Side-chain choices for an antibody against trigger factor

How can an antibody fit a surface where greasy side chains lie among acidic groups and glycine-rich loops? Covering nonpolar atoms is generally favorable, but polar groups that lose their water need new partners. This is the problem posed by the FKBP-type PPIase domain of trigger factor from Prochlorococcus marinus. All structures and binding outcomes here are computed, not measured.

Target sequence: GDIAVVSFSGTYDDDGSAIEGGSSESMDVDLEDGQMIPGFVEGIIGMSLGSEKTVDCHFPDDYSKEDARGRKASFVINLKELKTRELP

Starting antibody Fv: VH: EVQLVQSGAEVKKPGASVKVSCKASGYTFTKYRMHWVRQAPGQGLEWIGGINPSNGDTFYRRKFQGRVTMTADTSTSTVYMELSSLRSEDTAVYYCARDLYYYSETIAYWGQGTLVTVSS VL: DVQVTQSPSSLSASVGDRVTITCRSSQSLEYMFGINLLSWYLHKPGKAPQLLIYEASNRASGVPDRFSGSGSGTDFTLTISSLQPEDFATYYCQQSLKRTLTFGQGTKVEIK

Computed backbone of the complex, before any changes:
């Protein structure tokens, strides 16, 4: 139940364009949260602290953001911190 | 097509436990998390927690930690919520509810609700 | 926990009126891709809640187009452009940015 603190930037595979809202200098990602697109959390699992990885992701065909639907994406992710999920 | 059918109303005494069931149909049961939400008389909606049926992982609101247990039975496509050490303020309608999409926690599909009454 | 607070707590309106309900979050609900993780629900006594709007502005399937959602960050609005008899109900906003989901306290819309 860990939280990863990452920076990232994403591009679409088909035309190399930047994904709107697809970058952050710091974001808390719950590694058990179901709110990430397929591939994103899976790509973070196993990363070393301070490392960088290019992670392949896929937007679902019914994704709410129309411009992204069905598109493949590549995210460059840097793992900045690992936090333990705060107990209730 | 998505249907969530809950067990019937319950009347309990303080200190007892209640176990409410929620049978799912019309979709791949293990693909989506299931939530439980309640509404006490005169009050708003209150999220209790959720369960991932694929692996049994649970996440509970802190207020209910230690009193609530959620389980899933994949063979019957049924989720259960057990609330122990019941108090009068636990009187409420309890709903099971499924996310709109497997990749989000936007609750969209609701069971019919189960009234649990806690009285002496 | 992320808190969401609705305004007003109740209102009286006539059929055909434009109704506006606001929801304010204790922190920004903006997530990846510019998506705001705020939903709106309609709830009538004796019935299950009904999803109206998700991700701040997306209308759920089967919801009439008189319902619209707007806003971003911390401030969100549900608008009913022309109130119908079936719209008298309690409305809730709900954040899903954090795993501990929280609902607003509700806004009761009553017939004048």
């Amino acid at each position: 139940g860990d939280i990863a603190v990452v920076s990232f930037s994403g591009t679409y595979d088909d035309d190399g364009s930047a994904i709107e809202g697809g970058s952050s200098e710091s974001m808390d990602v719950d590694l058990e949260d179901g709110q990430m697109i397929p591939g994103f959390v899976e790509g973070i699992i196993g990363m070393s602290l301070g490392s960088e990885k290019t992670v392949d992701c896929h937007f679902p065909d019914d994704y709410s953001k129309e411009d992204a639907r069905g598109r493949k994406a590549s995210f460059v992710i840097n793992l900045k911190e690992l936090k333990t999920r705060e107990l209730p | 097509e998505v249907q969530l059918v809950q067990s019937g109303a319950e009347v309990k005494k303080p200190g007892a436990s209640v176990k409410v069931s929620c049978k799912a149909s019309g979709y791949t049961f293990t693909k989506y998390r299931m939530h439980w939400v309640r509404q006490a008389p005169g009050q708003g909606l209150e999220w209790i927690g959720g369960i991932n049926p694929s692996n049994g992982d649970t996440f509970y609101r802190r207020k209910f930690q230690g009193r609530v247990t959620m389980t899933a039975d994949t063979s019957t496509s049924t989720v259960y919520m057990e609330l122990s050490s019941l108090r009068s303020e636990d009187t409420a309608v309890y709903y099971c509810a499924r996310d709109l999409y497997y990749y989000s926690e936007t609750i969209a599909y609701w069971g019919q609700g189960t009234l649990v009454t806690v009285s002496s | 926990d992320v808190q969401v607070t609705q305004s007003p707590s109740s209102l009286s309106a006539s059929v055909g009126d434009r109704v506006t309900i606001t929801c304010r979050s204790s922190q920004s609900l903006e997530y990846m891709f510019g998506i705001n993780l705020l939903s709106w629900y309609l709830h009538k006594p004796g019935k299950a809640p009904q999803l109206l709007i998700y991700e701040a502005s997306n209308r759920a399937s089967g919801v009439p187009d008189r319902f619209s959602g707007s806003g971003s960050g911390t401030d969100f609005t549900l608008t009913i452009s022309s109130l119908q008899p079936e719209d008298f109900a309690t409305y809730y906003c709900q954040q899903s940015l954090k795993r501990t989901l929280t609902f607003g306290q509700g806004t009761k819309v009553e017939i004048k």

Numbering is sequential along each chain. Antibody residues are marked HC (heavy chain) or LC (light chain), and unmarked residues are the target's. Each trial is compared with the parent sequence, the best design up to that point.

1. What does HC S104D do, given that the serine shares a backbone hydrogen bond with Gly34? Predicted binding is weaker, and no reliable pose emerges. The added carboxylate may be unwelcome near Asp33.

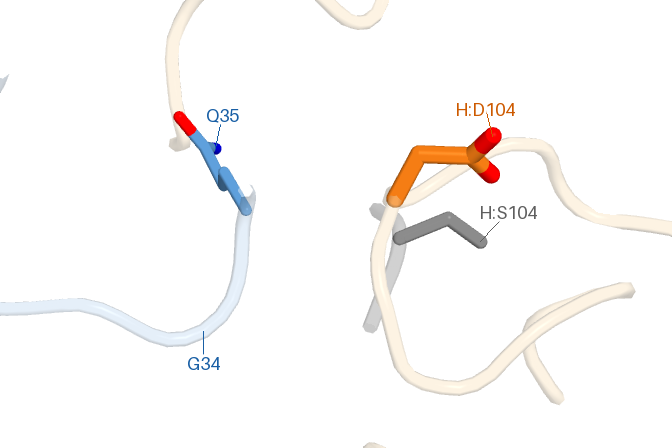
HC S104D near Gly34 and Gln35, with the old side chain gray, the new one orange and target residues blue. The close-ups each come from a single predicted structure, whose polar contacts are dashed; the discussion ignores those that don't recur across predictions.

2. HC Tyr101 rests against Asp62, and LC Leu97 grazes Gln35. How does HC Y101W with LC L97E fare? It ranks lower, with an uncertain pose. Extra bulk or another acid could be responsible.

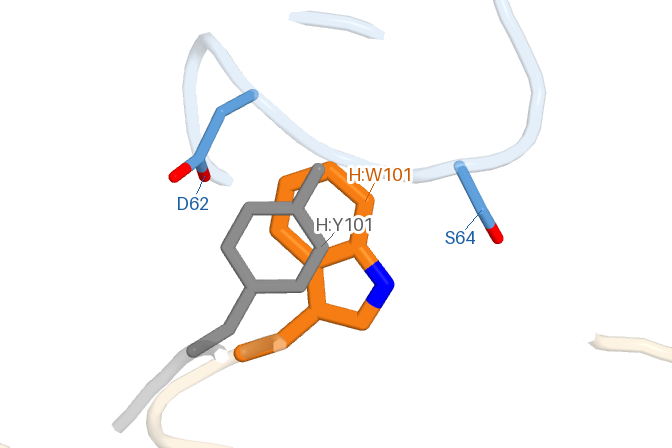
HC Y101W with Asp62 and Ser64.

3. Does HC F59Y matter, at a CDR-H2 phenylalanine with no persistent target contact? Predicted binding is about the same, and the parent sequence stays. Tyrosine also finds no lasting partner, which probably explains the tie.

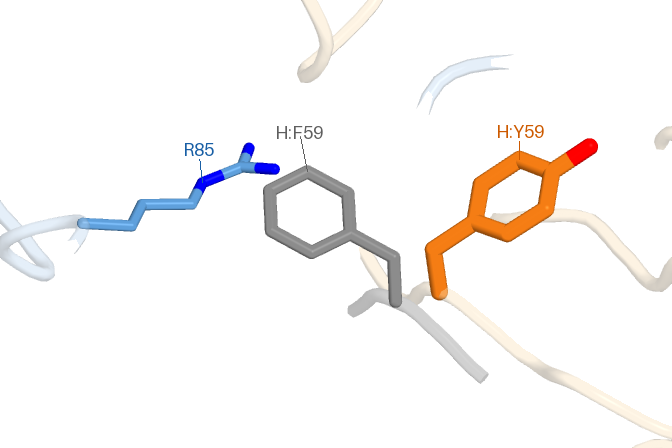
HC F59Y with Arg85.

4. HC Tyr101 touches Asp62, and LC Arg99 forms salt bridges with Asp30 and Glu32. LC Phe33 in CDR-L1 nestles among Ile19, Gly22, Ile37, Phe59, Tyr63 and Phe75, its backbone hydrogen-bonded to Gly21. What follows from HC Y101A with LC F33S/R99T? The combination is expected to hurt and gives no dependable pose. Lost aromatic packing and charge pairing are both plausible causes.

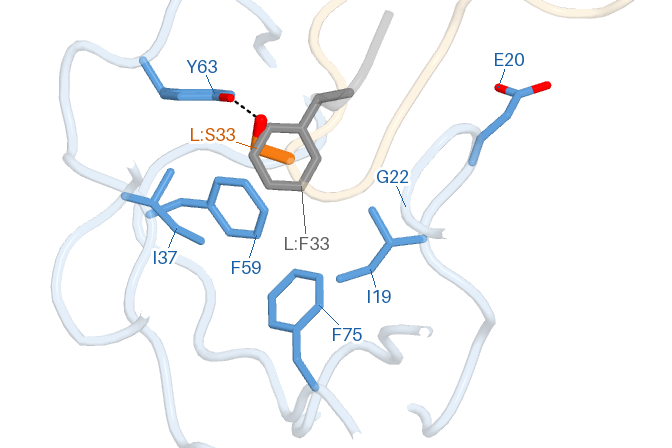
LC F33S among Ile19, Ile37, Phe59, Tyr63 and Phe75.

5. What about LC F33Y alone, adding a hydroxyl to the ring in that pocket? This variant is a poorer predicted binder. Its contacts are uncertain, but the largely nonpolar pocket may lack room or a partner for the hydroxyl.

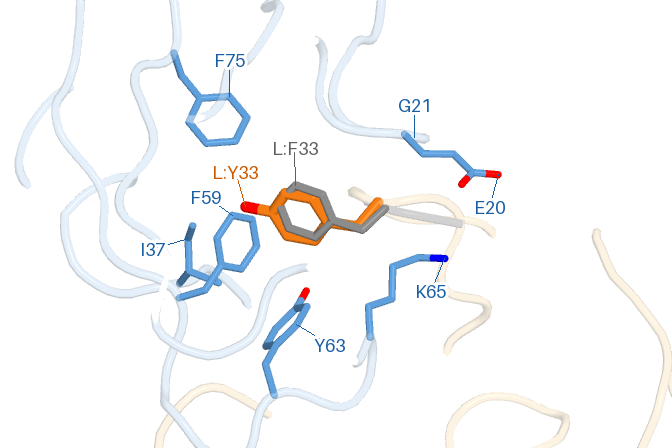
LC F33Y with Ile37, Phe59, Tyr63 and Phe75.

6. Next door, LC Met32 contacts Phe8, Met27, Met36, Phe40 and Phe75. What is the effect of LC M32P? It is predicted to impair binding, leaving the pose unresolved. Proline probably lacks the reach for this hydrophobic cluster and may distort the loop.

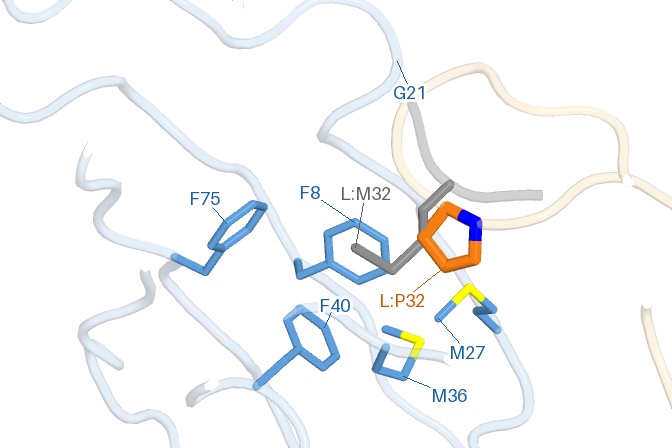
LC M32P with Phe8, Met27, Met36, Phe40 and Phe75.

7. How does HC F59M compare with the unengaged phenylalanine? It ranks about level and is not kept. Methionine reaches Arg85, but that contact apparently adds little.

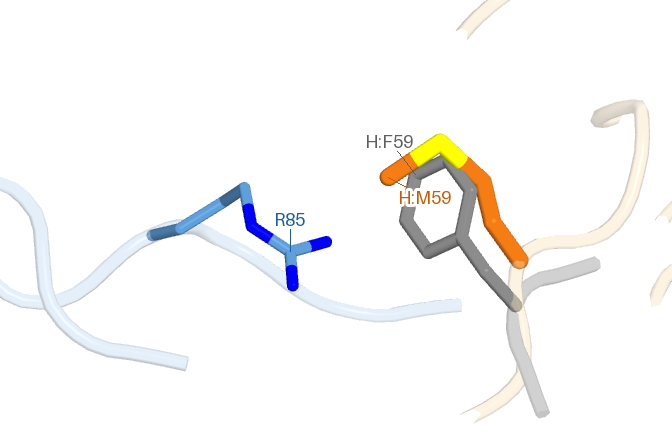
HC F59M with Arg85.

8. LC Tyr31 lies against Met27, Gln35 and Met36, while the backbone of LC Ser96 hydrogen-bonds to Gln35. What happens with LC Y31N/S96L? Predicted binding is weaker, with no trustworthy placement. Asparagine may cover the methionines poorly, or leucine may crowd Gln35.

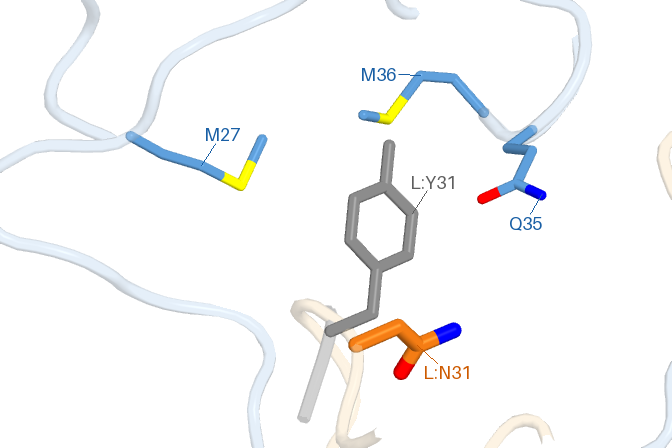
LC Y31N with Met27, Gln35 and Met36.

9. In CDR-H3, HC Tyr103 contacts Pro60 and Tyr63 and hydrogen-bonds to the Asp62 backbone. Where does HC Y103F rank? It ranks lower, and its pose is unclear. Only the hydroxyl is removed, suggesting that its hydrogen bond matters.

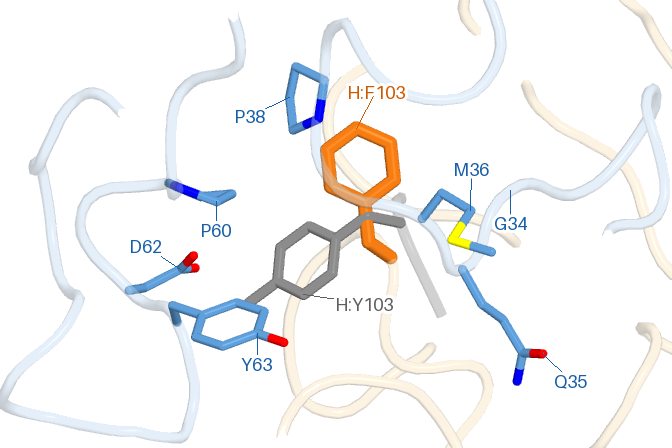
HC Y103F with Pro60, Asp62 and Tyr63.

10. HC Tyr102 skims Gly34, Pro38 and Pro60, HC Glu105 meets Gln35 near the like-charged Asp33, and LC Leu37 brushes Gln35. What comes of HC Y102F/E105D with LC L37R? The result is a poorer predicted binder without a settled pose. Aspartate retains the negative charge and arginine may crowd the interface, but the cause is not isolated.

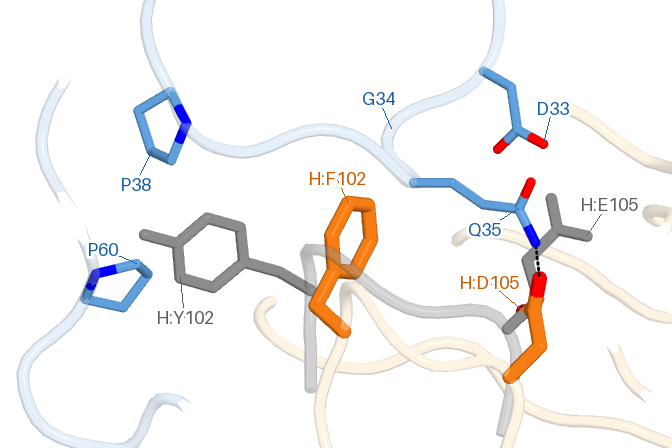
HC Y102F/E105D with Asp33, Gln35, Pro38 and Pro60.

11. HC Arg33 lightly touches Gly34, and LC Phe33 occupies the aromatic pocket. How does HC R33S with LC F33R perform? The pair is expected to hurt, and its contacts cannot be assigned reliably. A charge probably suits that pocket poorly, though the HC replacement may contribute.

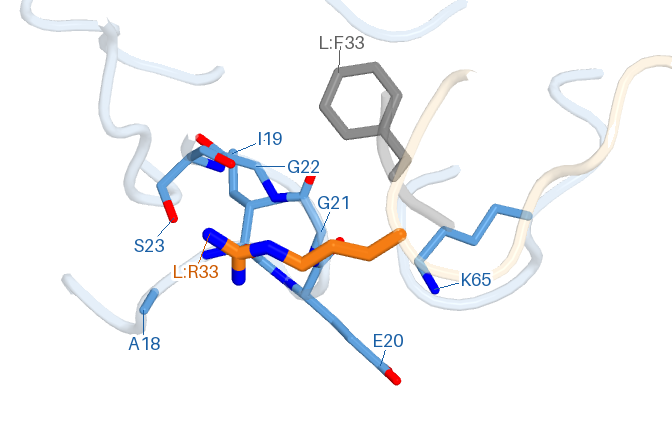
LC F33R laid onto the parent sequence's pose, near Ile19, Glu20, Gly21 and Lys65.

12. What if LC M32D puts an acid where methionine meets Phe8, Met36 and Phe40? Predicted binding is weaker, and the pose is in doubt. Removing water from a carboxylate among nonpolar groups is likely costly.

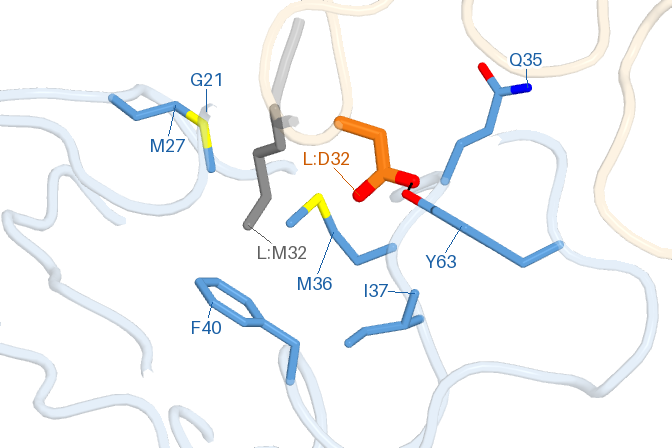
LC M32D with Met27, Met36, Ile37 and Phe40.

13. And LC M32V, which offers the same cluster a nonpolar side chain? It too ranks lower, without a convincing pose. Together, proline, aspartate and valine suggest that this position needs length and flexibility as well as hydrophobicity.

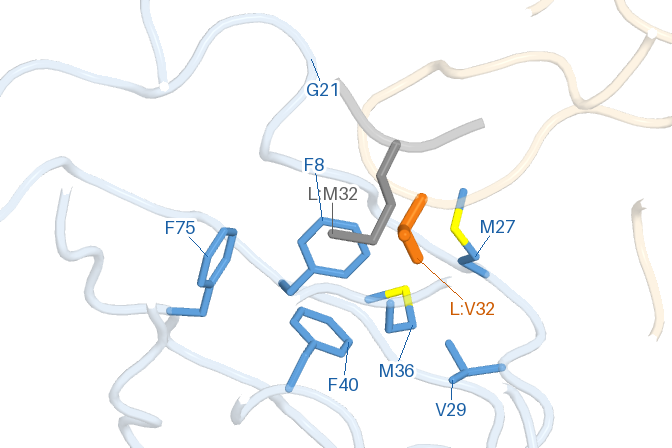
LC M32V with Phe8, Met27, Met36, Phe40 and Phe75.

14. HC Tyr102 only skims Gly34, Pro38 and Pro60, and HC Glu105 sits against Gln35 beside Asp33. What does HC Y102W/E105N do? It is predicted to improve binding and becomes the parent sequence. Tryptophan presses against both prolines, while asparagine hydrogen-bonds to Asp33 and, through its backbone, to Gln35. Elsewhere, LC Arg99 gains contact with Asp33, and HC Tyr101 loses its packing against Asp62. The broader ring and relief of charge repulsion may each contribute.

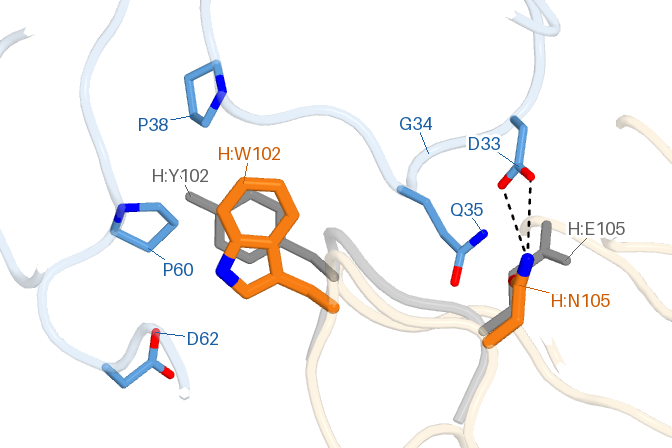
HC Y102W/E105N with Asp33, Gln35, Pro38 and Pro60.

15. LC Gly34 just reaches Gly21. What changes with LC G34N? The variant is a better predicted binder and is carried forward. Asparagine only brushes Glu20, Gly21 and Lys65, while LC Phe33 trades packing against Lys65 for a backbone hydrogen bond to it. A subtle loop adjustment may be responsible, since the asparagine's own contacts explain little.

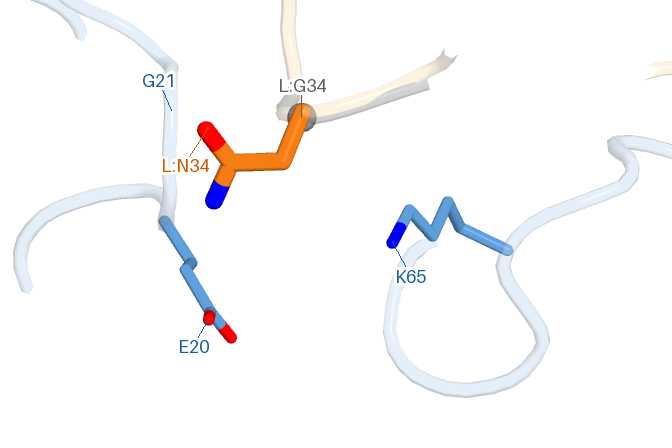
LC G34N with Glu20, Gly21 and Lys65.

16. The backbone of LC Leu97 in CDR-L3 now hydrogen-bonds to Gln35, whereas HC Asp99 and LC Thr100 have no lasting target contact. How does HC D99V with LC L97R/T100P fare? Predicted binding is stronger, and all three replacements join the parent sequence. The arginine hydrogen-bonds to the Asp28 backbone, while valine and proline remain unengaged. HC Arg33 settles against Gly34, HC Asn105 bonds to the Asp33 backbone, and LC Tyr31 exchanges a hydrogen bond with Gln35 for packing. Positive charge may suit this acidic strand, and the other replacements may shape the loops, but their effects cannot be separated.

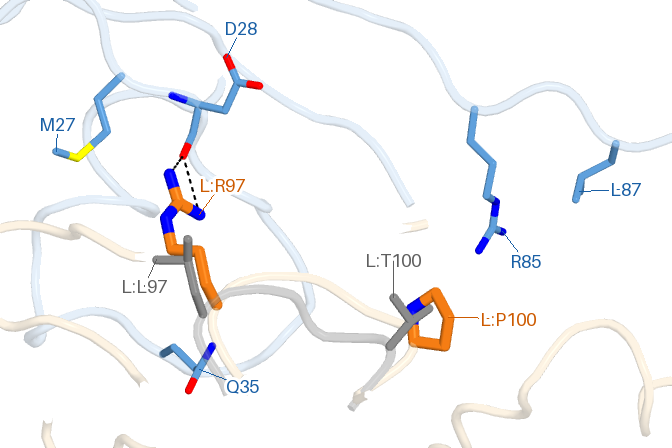
LC L97R/T100P with Met27, Asp28, Gln35 and Arg85.

17. HC Tyr101 now grazes Asp62 and Ser64, LC Phe33 fills its pocket, and LC Lys98 forms a salt bridge with Asp28. What results from HC Y101A with LC F33Y/K98R? It ranks far lower and is set aside. Alanine makes no steady contact, and arginine preserves the salt bridge. Tyrosine keeps most pocket contacts but loses Ile37 and gains Lys65. Trial 5 makes the hydroxyl a suspect, although these modest contact changes do not explain so large a drop.

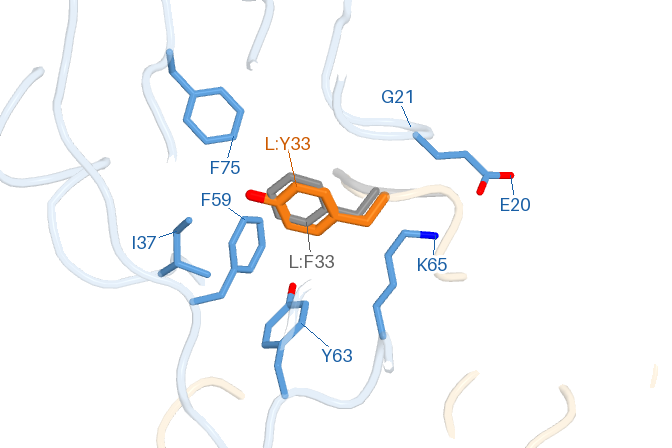
LC F33Y with Ile37, Phe59, Tyr63, Lys65 and Phe75.

The best design is that of trial 16, carrying HC D99V/Y102W/E105N and LC G34N/L97R/T100P. It is a far better predicted binder than the start, and its interface is modelled with confidence.

Final sequence: VH: EVQLVQSGAEVKKPGASVKVSCKASGYTFTKYRMHWVRQAPGQGLEWIGGINPSNGDTFYRRKFQGRVTMTADTSTSTVYMELSSLRSEDTAVYYCARVLYWYSNTIAYWGQGTLVTVSS VL: DVQVTQSPSSLSASVGDRVTITCRSSQSLEYMFNINLLSWYLHKPGKAPQLLIYEASNRASGVPDRFSGSGSGTDFTLTISSLQPEDFATYYCQQSRKRPLTFGQGTKVEIK

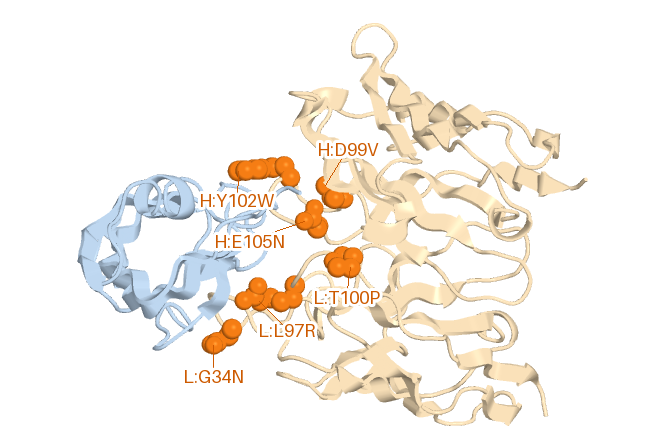
The final complex, with the target pale blue, the binder pale orange and side chains that differ from the start as orange spheres.

The predictions favor a hydrophobic core supplied by CDR-L1: LC Tyr31 over Met27 and Met36, a long, flexible LC Met32 reaching Phe8 and Phe40, and an unsubstituted LC Phe33 ring among Ile37, Phe59 and Tyr63. Beside them, LC Asn34 is preferred to glycine. In CDR-H3, they favor the HC Tyr103 hydroxyl near the Asp62 backbone, and the pairing of a broad HC Trp102 over the prolines with a neutral, polar HC Asn105 beside Asp33. In CDR-L3, the best model sets basic LC Arg97, LC Lys98 and LC Arg99 along Asp28 and Asp30. The predictions argue against short or acidic replacements for LC Met32, polar groups in place of LC Phe33, and acids facing the target loop from Asp33 to Gln35.